# Design review of a minibinder against 5-hydroxyisourate hydrolase

The target is 5-hydroxyisourate hydrolase from Pseudomonadota, an enzyme of uric acid breakdown.

Target sequence: MPFRHWISTIALAAASSLAVAAEGSLSVHVLDQQTGTPAADMRVTLEARTGGAWHTIARGTTDADGRIKTLLKADQPLAAGDYRATFHTGDYFSAHHTATFFPEVPVVFHVQDAAQHYHIPLLLSPFGFSTYRGS

Starting binder, 92 residues: GEEEEEEEEEEEEREKKIAKNYIDFAEDTPDEPDAQERRLEVLYELFDVPAKAGNKVSAILIFEFAKKNYSKAGEDAKEIIEKMKKILKKLQ

Backbone model:
């Protein structure tokens, strides 16, 4: 009968633990759907809502892969509440000599569990965009 | 001729890189069971762009990746994969 049950220490894969530990509490990823390439050098501003007002708490610029891996560092814990990530898409498209309908794309999101990592993907074109909670 | 073959090979390589970028973007959110269904939906959205543009190589690569890795990603997975297949047949 192969059912011997011992109290076992579950060893989780180090890769999973390292991935969580290596990233900050918030990351973004932007793909330019028109070119099929990552949107590099895009400025992103993060605000938290406190007392009914928005306050800038972080800024970053997407890397060559279209990512900001650590928009909020690990020592900047998220509190539960509302946040606004603003993607500065107008400047991005202007630098690429492309007209756009969107001078910027603000994404307001709610943080319920402050211990989670949050990821905001943006599928971007000059006249449309899609976003969703990456998880 | 040889020039046409070289241009076709260069375009094919560009389409492969585009497909890779799309696949990497769709898999950006690891871990949760619901994430697999979400990734398949994103792959379908990304597949639709090259398919409508007639970029057959990119569309096929995204379809084959989705079929191989996400054909059991929830109850709608078979329907999404079948939609992609029907679209690809129209490109032939």
């Amino acid at each position: 009968m192969p059912f011997r049950h011992w109290i076992s220490t579950i060893a989780l894969a180090a890769a999973s633990s390292l991935a969580v530990a290596a990233e900050g509490s918030l990351s973004v990823h932007v793909l330019d759907q028109q070119t099929g390439t990552p949107a590099a050098d895009m400025r992103v501003t993060l605000e938290a809502r406190t007392g009914g007002a928005w306050h800038t708490i972080a800024r970053g610029t997407t890397d060559a892969d279209g990512r900001i891996k650590t928009l909020l560092k690990a020592d900047q814990p998220l509190a539960a509440g509302d946040y606004r990530a603003t993607f500065h898409t107008g400047d991005y498209f202007s630098a690429h000599h492309t007209a756009t309908f969107f001078p910027e794309v603000p994404v307001v999101f709610h943080v319920q569990d402050a211990a989670q990592h949050y990821h905001i993907p943006l599928l971007l074109s000059p006249f449309g965009f899609s976003t969703y909670r990456g998880s | 001729g040889e020039e046409e073959e070289e241009e076709e090979e260069e375009e094919e390589e560009r389409e492969k890189k585009i497909a890779k970028n799309y696949i990497d973007f769709a898999e950006d959110t690891p871990d949760e069971p619901d994430a697999q269904e979400r990734r398949l939906e994103v792959l379908y959205e990304l597949f639709d762009v090259p398919a409508k543009a007639g970029n057959k190589v990119s569309a096929i690569l995204i379809f084959e990746f989705a079929k191989k890795n996400y054909s059991k990603a929830g109850e709608d997975a078979k329907e999404i994969i079948e939609k992609m297949k029907k679209i690809l047949k129209k490109l032939q």

The site lies mostly on beta strands. Target Leu31, Pro121 and Leu123 form a nonpolar patch, bordered by His29 and Arg67, the ring of Tyr132, and accessible backbone from Gln33 to Gly36. Every structure and outcome here comes from computation, and none has been measured.

On the starting binder's first helix, Phe25 covers the patch, Asp28 pairs with target His29 and Arg67, and Ile18, Asn21 and Tyr22 meet the stretch around target Gly36. On its second helix, Arg38 and Val42 lie against target Tyr132, and Glu45 and Leu46 against target Leu123. All edits are to the binder.

Variant 1. Changing aspartate 28 to histidine, valine 42 to threonine and valine 49 to isoleucine is predicted to impair binding. The binder cannot be placed reliably, so its new contacts are unknown. Asp28 offers a hydrogen bond to target His29 and a salt bridge to Arg67, and losing its negative charge is a plausible cost, though the edits cannot be separated. The starting design remains the current lead.

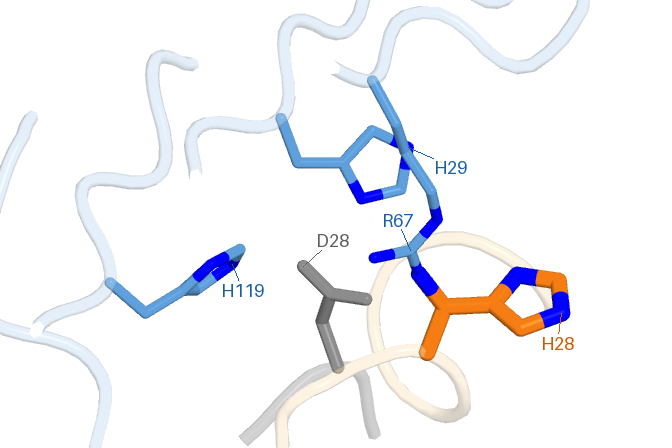
Aspartate 28 to histidine, with the old side chain gray, the new one orange, and target His29, Arg67 and His119 blue. The close-ups each come from a single predicted structure, whose polar contacts are dashed; the text goes by what most predictions agree on, which may be fewer bonds.

Variant 2. With arginine 38 to isoleucine and valine 42 to leucine, the design is predicted to bind far better. Ile38 gives up the arginine's contact with target Tyr132, while Leu42 stays against that ring, which its longer reach may suit. Elsewhere, binder Tyr22 gains a hydrogen bond to the backbone of target Gly36 and binder Asp28 meets target Pro121, although binder Glu45 loses its bond to target Ser130. Either edit could be responsible, and both enter the current lead.

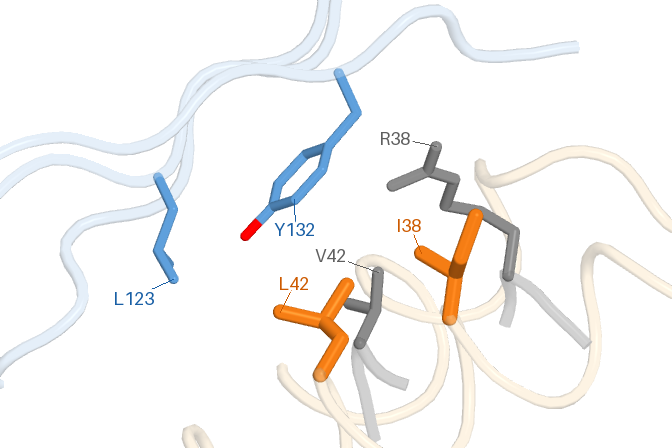
Valine 42 to leucine and arginine 38 to isoleucine, with target Leu123 and Tyr132.

Variant 3. The combination of glutamate 13 to lysine, glutamate 45 to glutamine and alanine 53 to lysine is predicted to be advantageous. Where Glu45 only grazes target Tyr132, Gln45 hydrogen-bonds to it. Lys53 bonds to the backbone of target Gln34, which alanine's side chain cannot do, and binder Asp28 adds a backbone hydrogen bond to target Ser135. Position 13 has no lasting contact either way. The new polar links may explain the gain, and all three edits are carried forward.

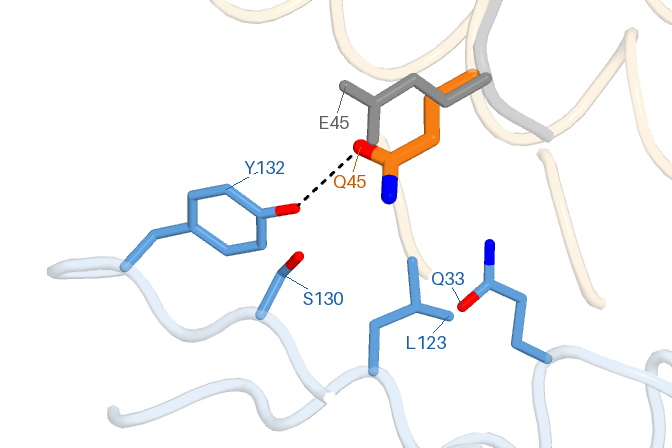
Glutamate 45 to glutamine, with target Gln33, Leu123, Ser130 and Tyr132.

Variant 4. Editing aspartate 31 to asparagine, leucine 42 to isoleucine and valine 49 to threonine is predicted to be damaging. Position 31 stays off the target, and Ile42 still meets target Tyr132. Thr49 trades valine's packing against target Gln34 for a hydrogen bond to Gln33, while binder Tyr22 loses its bond to target Gly36. A new hydrogen bond need not bring a net gain, and the current lead stands.

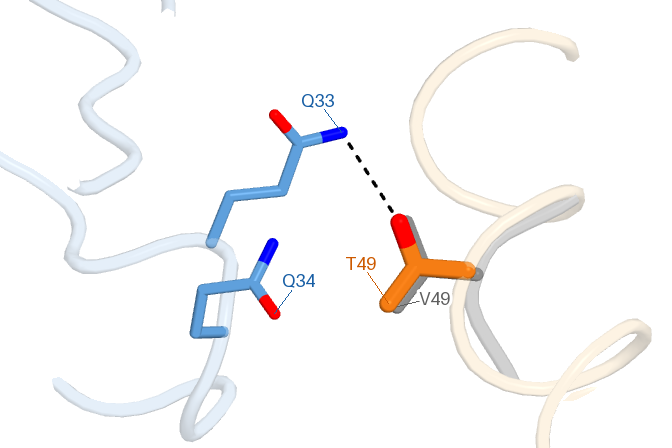
Valine 49 to threonine, beside target Gln33 and Gln34.

Variant 5. A design carrying tyrosine 22 to phenylalanine and aspartate 34 to glutamate is predicted to bind worse. Phe22 keeps the ring against target Leu31 and Gly36 but lacks the hydroxyl that bonds to the backbone of Gln33 and Gly36. Binder Val49 also leaves target Gln34. Since binder position 34 makes no lasting contact, the missing hydroxyl is the likelier cause. Neither edit is kept.

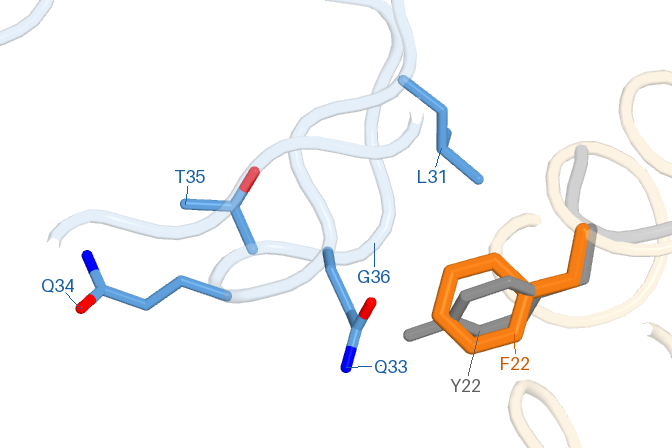
Tyrosine 22 to phenylalanine, with target Leu31 and Gln33 through Gly36.

Variant 6. Pairing leucine 42 to isoleucine with valine 49 to threonine is predicted to impair binding. Ile42 remains on target Tyr132, Thr49 shifts from target Gln34 to bond with and rest against Gln33, and binder Tyr22 again loses its bond to target Gly36. This repeats variant 4 without the edit at position 31, so the pair suffices for a setback, though their shares are unknown. Both are dropped.

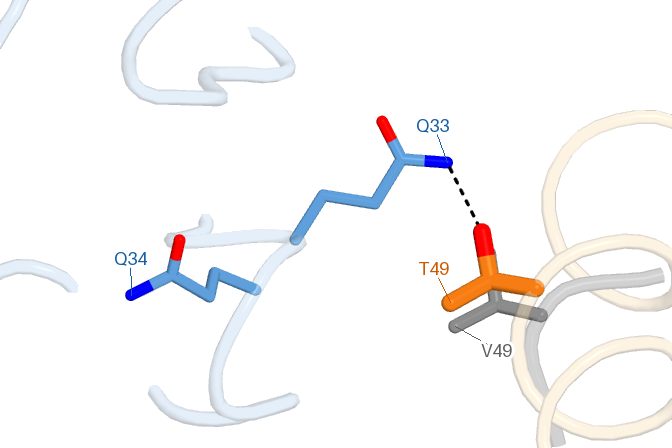
Valine 49 to threonine, shown with target Gln33 and Gln34.

Variant 7. Together, tyrosine 22 to phenylalanine and leucine 42 to isoleucine are predicted to be damaging. Both positions keep their packing partners, but the hydroxyl's backbone bonds disappear, as does the contact of binder Val49 with target Gln34. A new salt bridge from binder Asp24 to target Arg67 and a hydrogen bond from binder Gln45 to target Ser130 apparently fail to compensate. The current lead is unchanged.

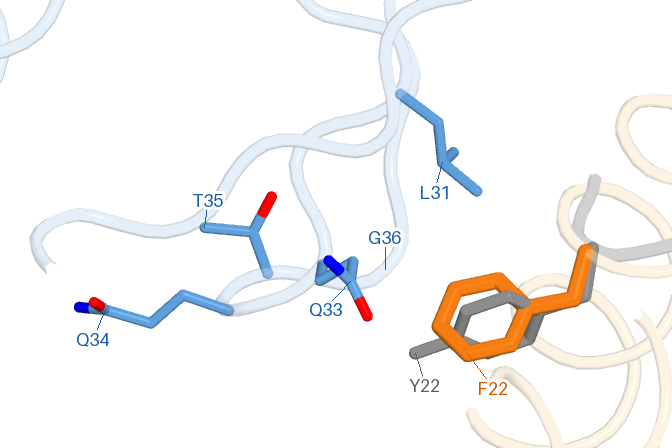
Tyrosine 22 to phenylalanine, near target Leu31, Gln33 and Gly36.

Variant 8. With leucine 42 to isoleucine and lysine 83 to glutamate, the design is predicted to bind far worse. Ile42 still touches target Tyr132, and position 83, on the fourth helix, has no stable target contact. Binder Val49 loses target Gln34, while binder Phe25 gains target Val30. These small shifts do not explain so large a drop, and the edits are set aside.

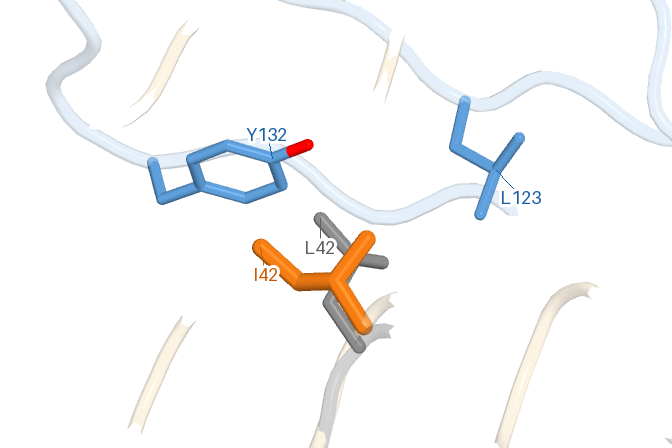
Leucine 42 to isoleucine, beside target Leu123 and Tyr132.

Variant 9. Combining tyrosine 22 to phenylalanine, threonine 29 to tyrosine and leucine 42 to isoleucine is predicted to impair binding severely. Positions 22 and 42 behave as in variant 7. In the binder's loop, Tyr29 lies against target Tyr132, and the backbone hydrogen bond from Thr29 to target Ser135 is gone. Only this edit separates the two variants, which suggests that a bulky ring here adds to the harm. Nothing is carried forward.

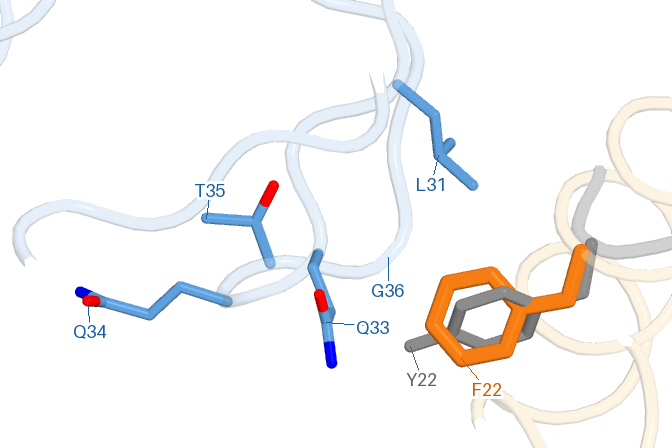
Tyrosine 22 to phenylalanine, alongside target Leu31 and Gln33 through Gly36.

Variant 10. Changing phenylalanine 25 to leucine, glutamate 27 to lysine and leucine 46 to arginine is predicted to be very damaging. Leu25 retains much of the patch and adds a backbone bond to target Tyr132, but no longer reaches Leu122. Arg46 abandons target Leu123, position 27 still only brushes target Ser135, and binder Tyr22 loses hold of target Gly36. Poorer cover of the nonpolar patch is a likely reason, and the current lead stays.

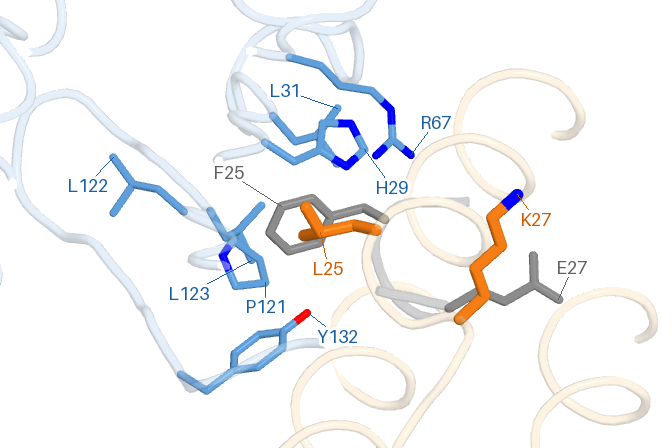
Phenylalanine 25 to leucine and glutamate 27 to lysine, with target His29, Leu31, Pro121 through Leu123 and Tyr132.

Variant 11. After glutamate 7 to threonine and tyrosine 22 to phenylalanine, the design is predicted to bind worse. Position 7 is outside the interface in both forms, and Phe22 packs as tyrosine does without bonding to the target backbone. Binder Asp28 and Val49 also slip from target Pro121 and Gln34, respectively, so the hydroxyl may help seat the wider interface. The edits are discarded.

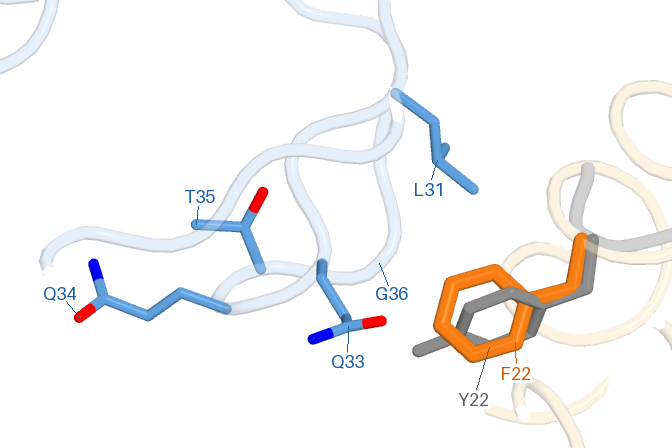
Tyrosine 22 to phenylalanine, with target Leu31, Gln33, Gln34 and Gly36.

Variant 12. The edits glutamate 10 to glycine and tyrosine 22 to phenylalanine are predicted to impair binding. The same contacts are lost as in variant 11, and neither residue at position 10 engages the target. Glycine can loosen a helix, but similar results with different companion edits point toward the shared loss of the hydroxyl. The current lead is retained.

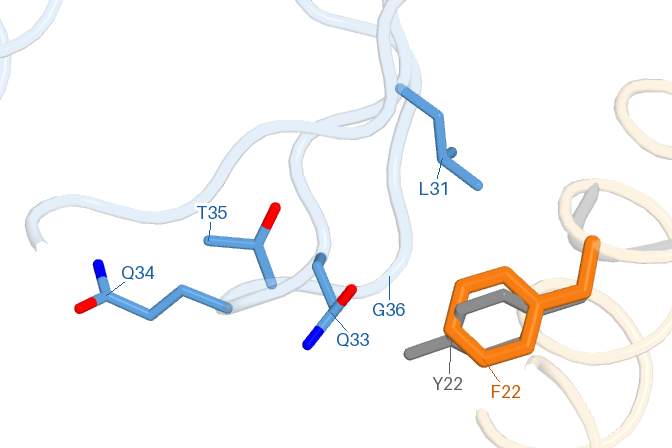
Tyrosine 22 to phenylalanine, next to target Leu31 and Gln33 through Gly36.

Variant 13. A design with asparagine 21 to leucine, phenylalanine 25 to leucine and leucine 42 to asparagine is predicted to bind far worse. No dependable arrangement of the complex emerges. The edits remove the amide that bonds to the backbone of target Gly36, shrink the side chain on the central patch, and make the partner of target Tyr132 polar. Any of these could contribute, and none is kept.

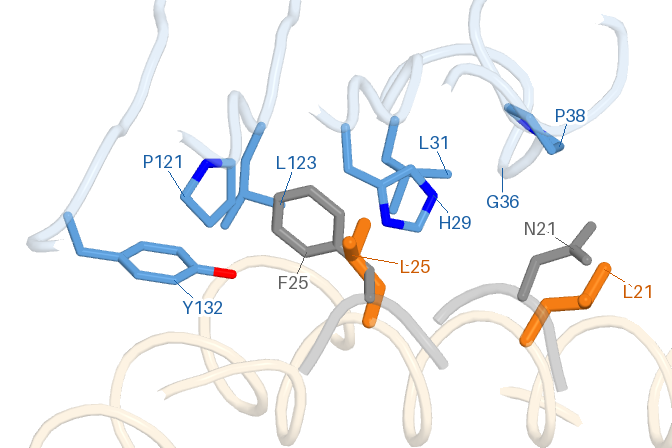
Phenylalanine 25 to leucine and asparagine 21 to leucine, with target His29, Leu31, Gly36, Pro121 and Leu123.

Variant 14. Editing tyrosine 22 to glutamine, phenylalanine 25 to serine and glutamine 45 to isoleucine is predicted to be severely damaging. The binder's position is too uncertain to assign new contacts. Both rings that cover target Leu31 give way to smaller polar groups, and isoleucine cannot reproduce glutamine's hydrogen bond to target Tyr132. Loss of the aromatic core is a reasonable explanation, and the current lead holds.

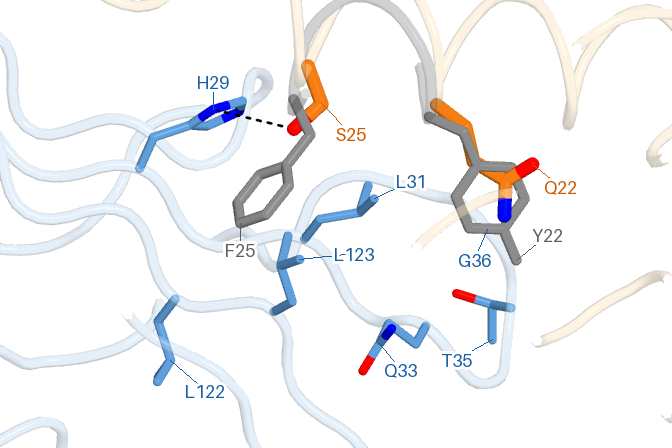
Phenylalanine 25 to serine and tyrosine 22 to glutamine, with target His29, Leu31, Gln33, Gly36 and Leu123.

Variant 15. Aspartate 48 to glutamine with proline 50 to alanine is predicted to impair binding greatly. Neither position holds a target contact before or after, yet binder Tyr22 loses its bond to target Gly36, and binder Asp28 loses target Pro121 and a backbone bond to Ser135. Replacing proline may reshape the second helix, but the contacts give no direct explanation. Both edits are left behind.

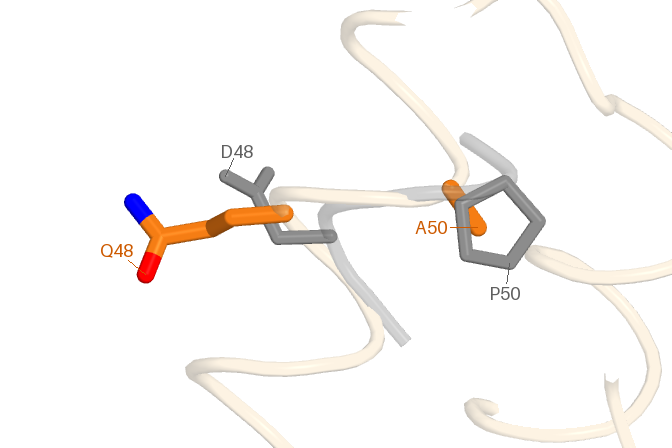
Aspartate 48 to glutamine and proline 50 to alanine, with no target residue near enough to draw.

Variant 16. With tyrosine 22 to serine, aspartate 28 to valine and valine 49 to isoleucine, the design is predicted to bind much worse. Ser22 scarcely reaches target Leu31 and Gly36. Val28 only rests on target His119, giving up aspartate's hydrogen bonds to target His29, His119 and Ser135 and its salt bridge to Arg67. Ile49 moves from target Gln34 to Gln33. Stripping both polar anchors probably drives the loss, and the edits are not adopted.

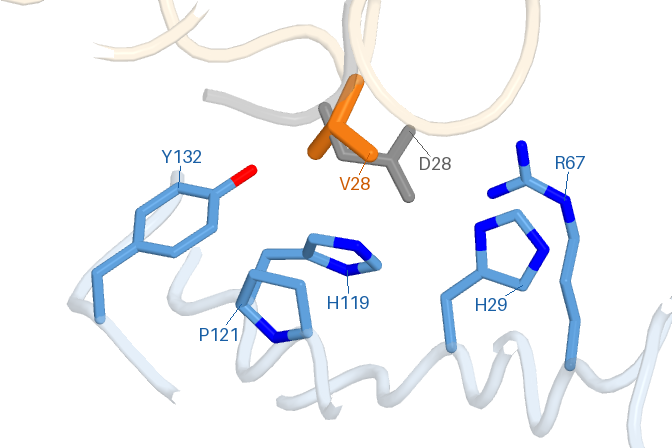
Aspartate 28 to valine, with target His29, Arg67, His119, Pro121 and Tyr132.

Variant 17. The set of isoleucine 18 to glutamine, tyrosine 22 to alanine and glutamine 45 to tyrosine is predicted to be highly damaging. Position 18 remains at the fringe, near target Thr35 and Gly36. Ala22 loses the backbone bonds and only skims target Leu31. Tyr45 exchanges the hydrogen bond to target Tyr132 for packing against Gln33 and Leu123, which seemingly cannot make up for the missing ring at position 22. The current lead remains.

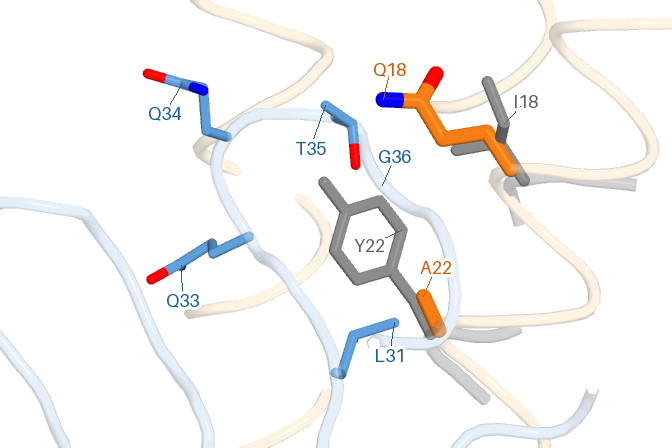
Tyrosine 22 to alanine and isoleucine 18 to glutamine, with target Leu31 and Gln33 through Gly36.

Variant 18. Changing tyrosine 22 to phenylalanine, glutamate 41 to glutamine and aspartate 76 to lysine is predicted to impair binding. Positions 41 and 76 have no persistent target contact before or after. Phe22 again keeps the packing without the backbone bonds, and binder Asp28 and Val49 come off target Pro121 and Gln34. The absent hydroxyl is once more the likely cause, and no edit is kept.

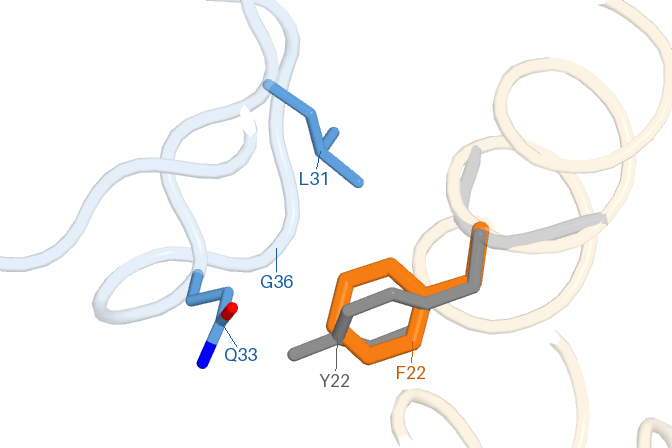
Tyrosine 22 to phenylalanine, with the old binder laid onto the new pose beside target Leu31, Gln33 and Gly36.

The best design overall is variant 3, which is predicted to bind far better than the start and has a confidently modelled interface. It carries glutamate 13 to lysine, arginine 38 to isoleucine, valine 42 to leucine, glutamate 45 to glutamine and alanine 53 to lysine.

Final sequence: GEEEEEEEEEEEKREKKIAKNYIDFAEDTPDEPDAQEIRLELLYQLFDVPAKKGNKVSAILIFEFAKKNYSKAGEDAKEIIEKMKKILKKLQ

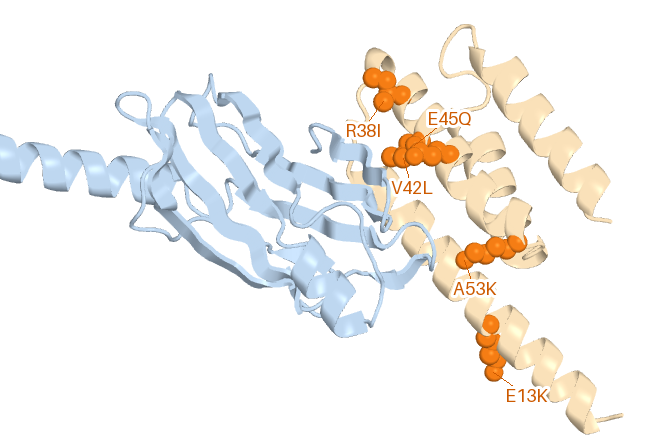
The whole final complex, with the target pale blue, the binder pale orange and side chains that differ from the start as orange spheres.

For this target, the predictions favor a first helix with an aromatic core and polar anchors. Binder Phe25 covers the patch around target Leu31, Pro121 and Leu123. Position 22 is best as tyrosine, whose ring packs while its hydroxyl bonds to the target backbone, alongside binder Asn21. Position 28 suits a small acid facing target His29, His119 and Arg67, with binder Thr29 linking to target Ser135.

On the second helix, they favor leucines at 42 and 46 against target Tyr132 and Leu123, glutamine at 45 bonding to target Tyr132, and valine at 49 and lysine at 53 engaging target Gln34.

They disfavor designs that remove the hydroxyl at 22, shrink either aromatic residue, neutralize 28, put a bulky ring at 29 or make the nonpolar contacts polar. Even isoleucine at 42 appears only in poorer variants, and binder Asp48 and Pro50 are best left alone despite lying off the interface. Because the edits come in groups, most of these single-position preferences remain inferences.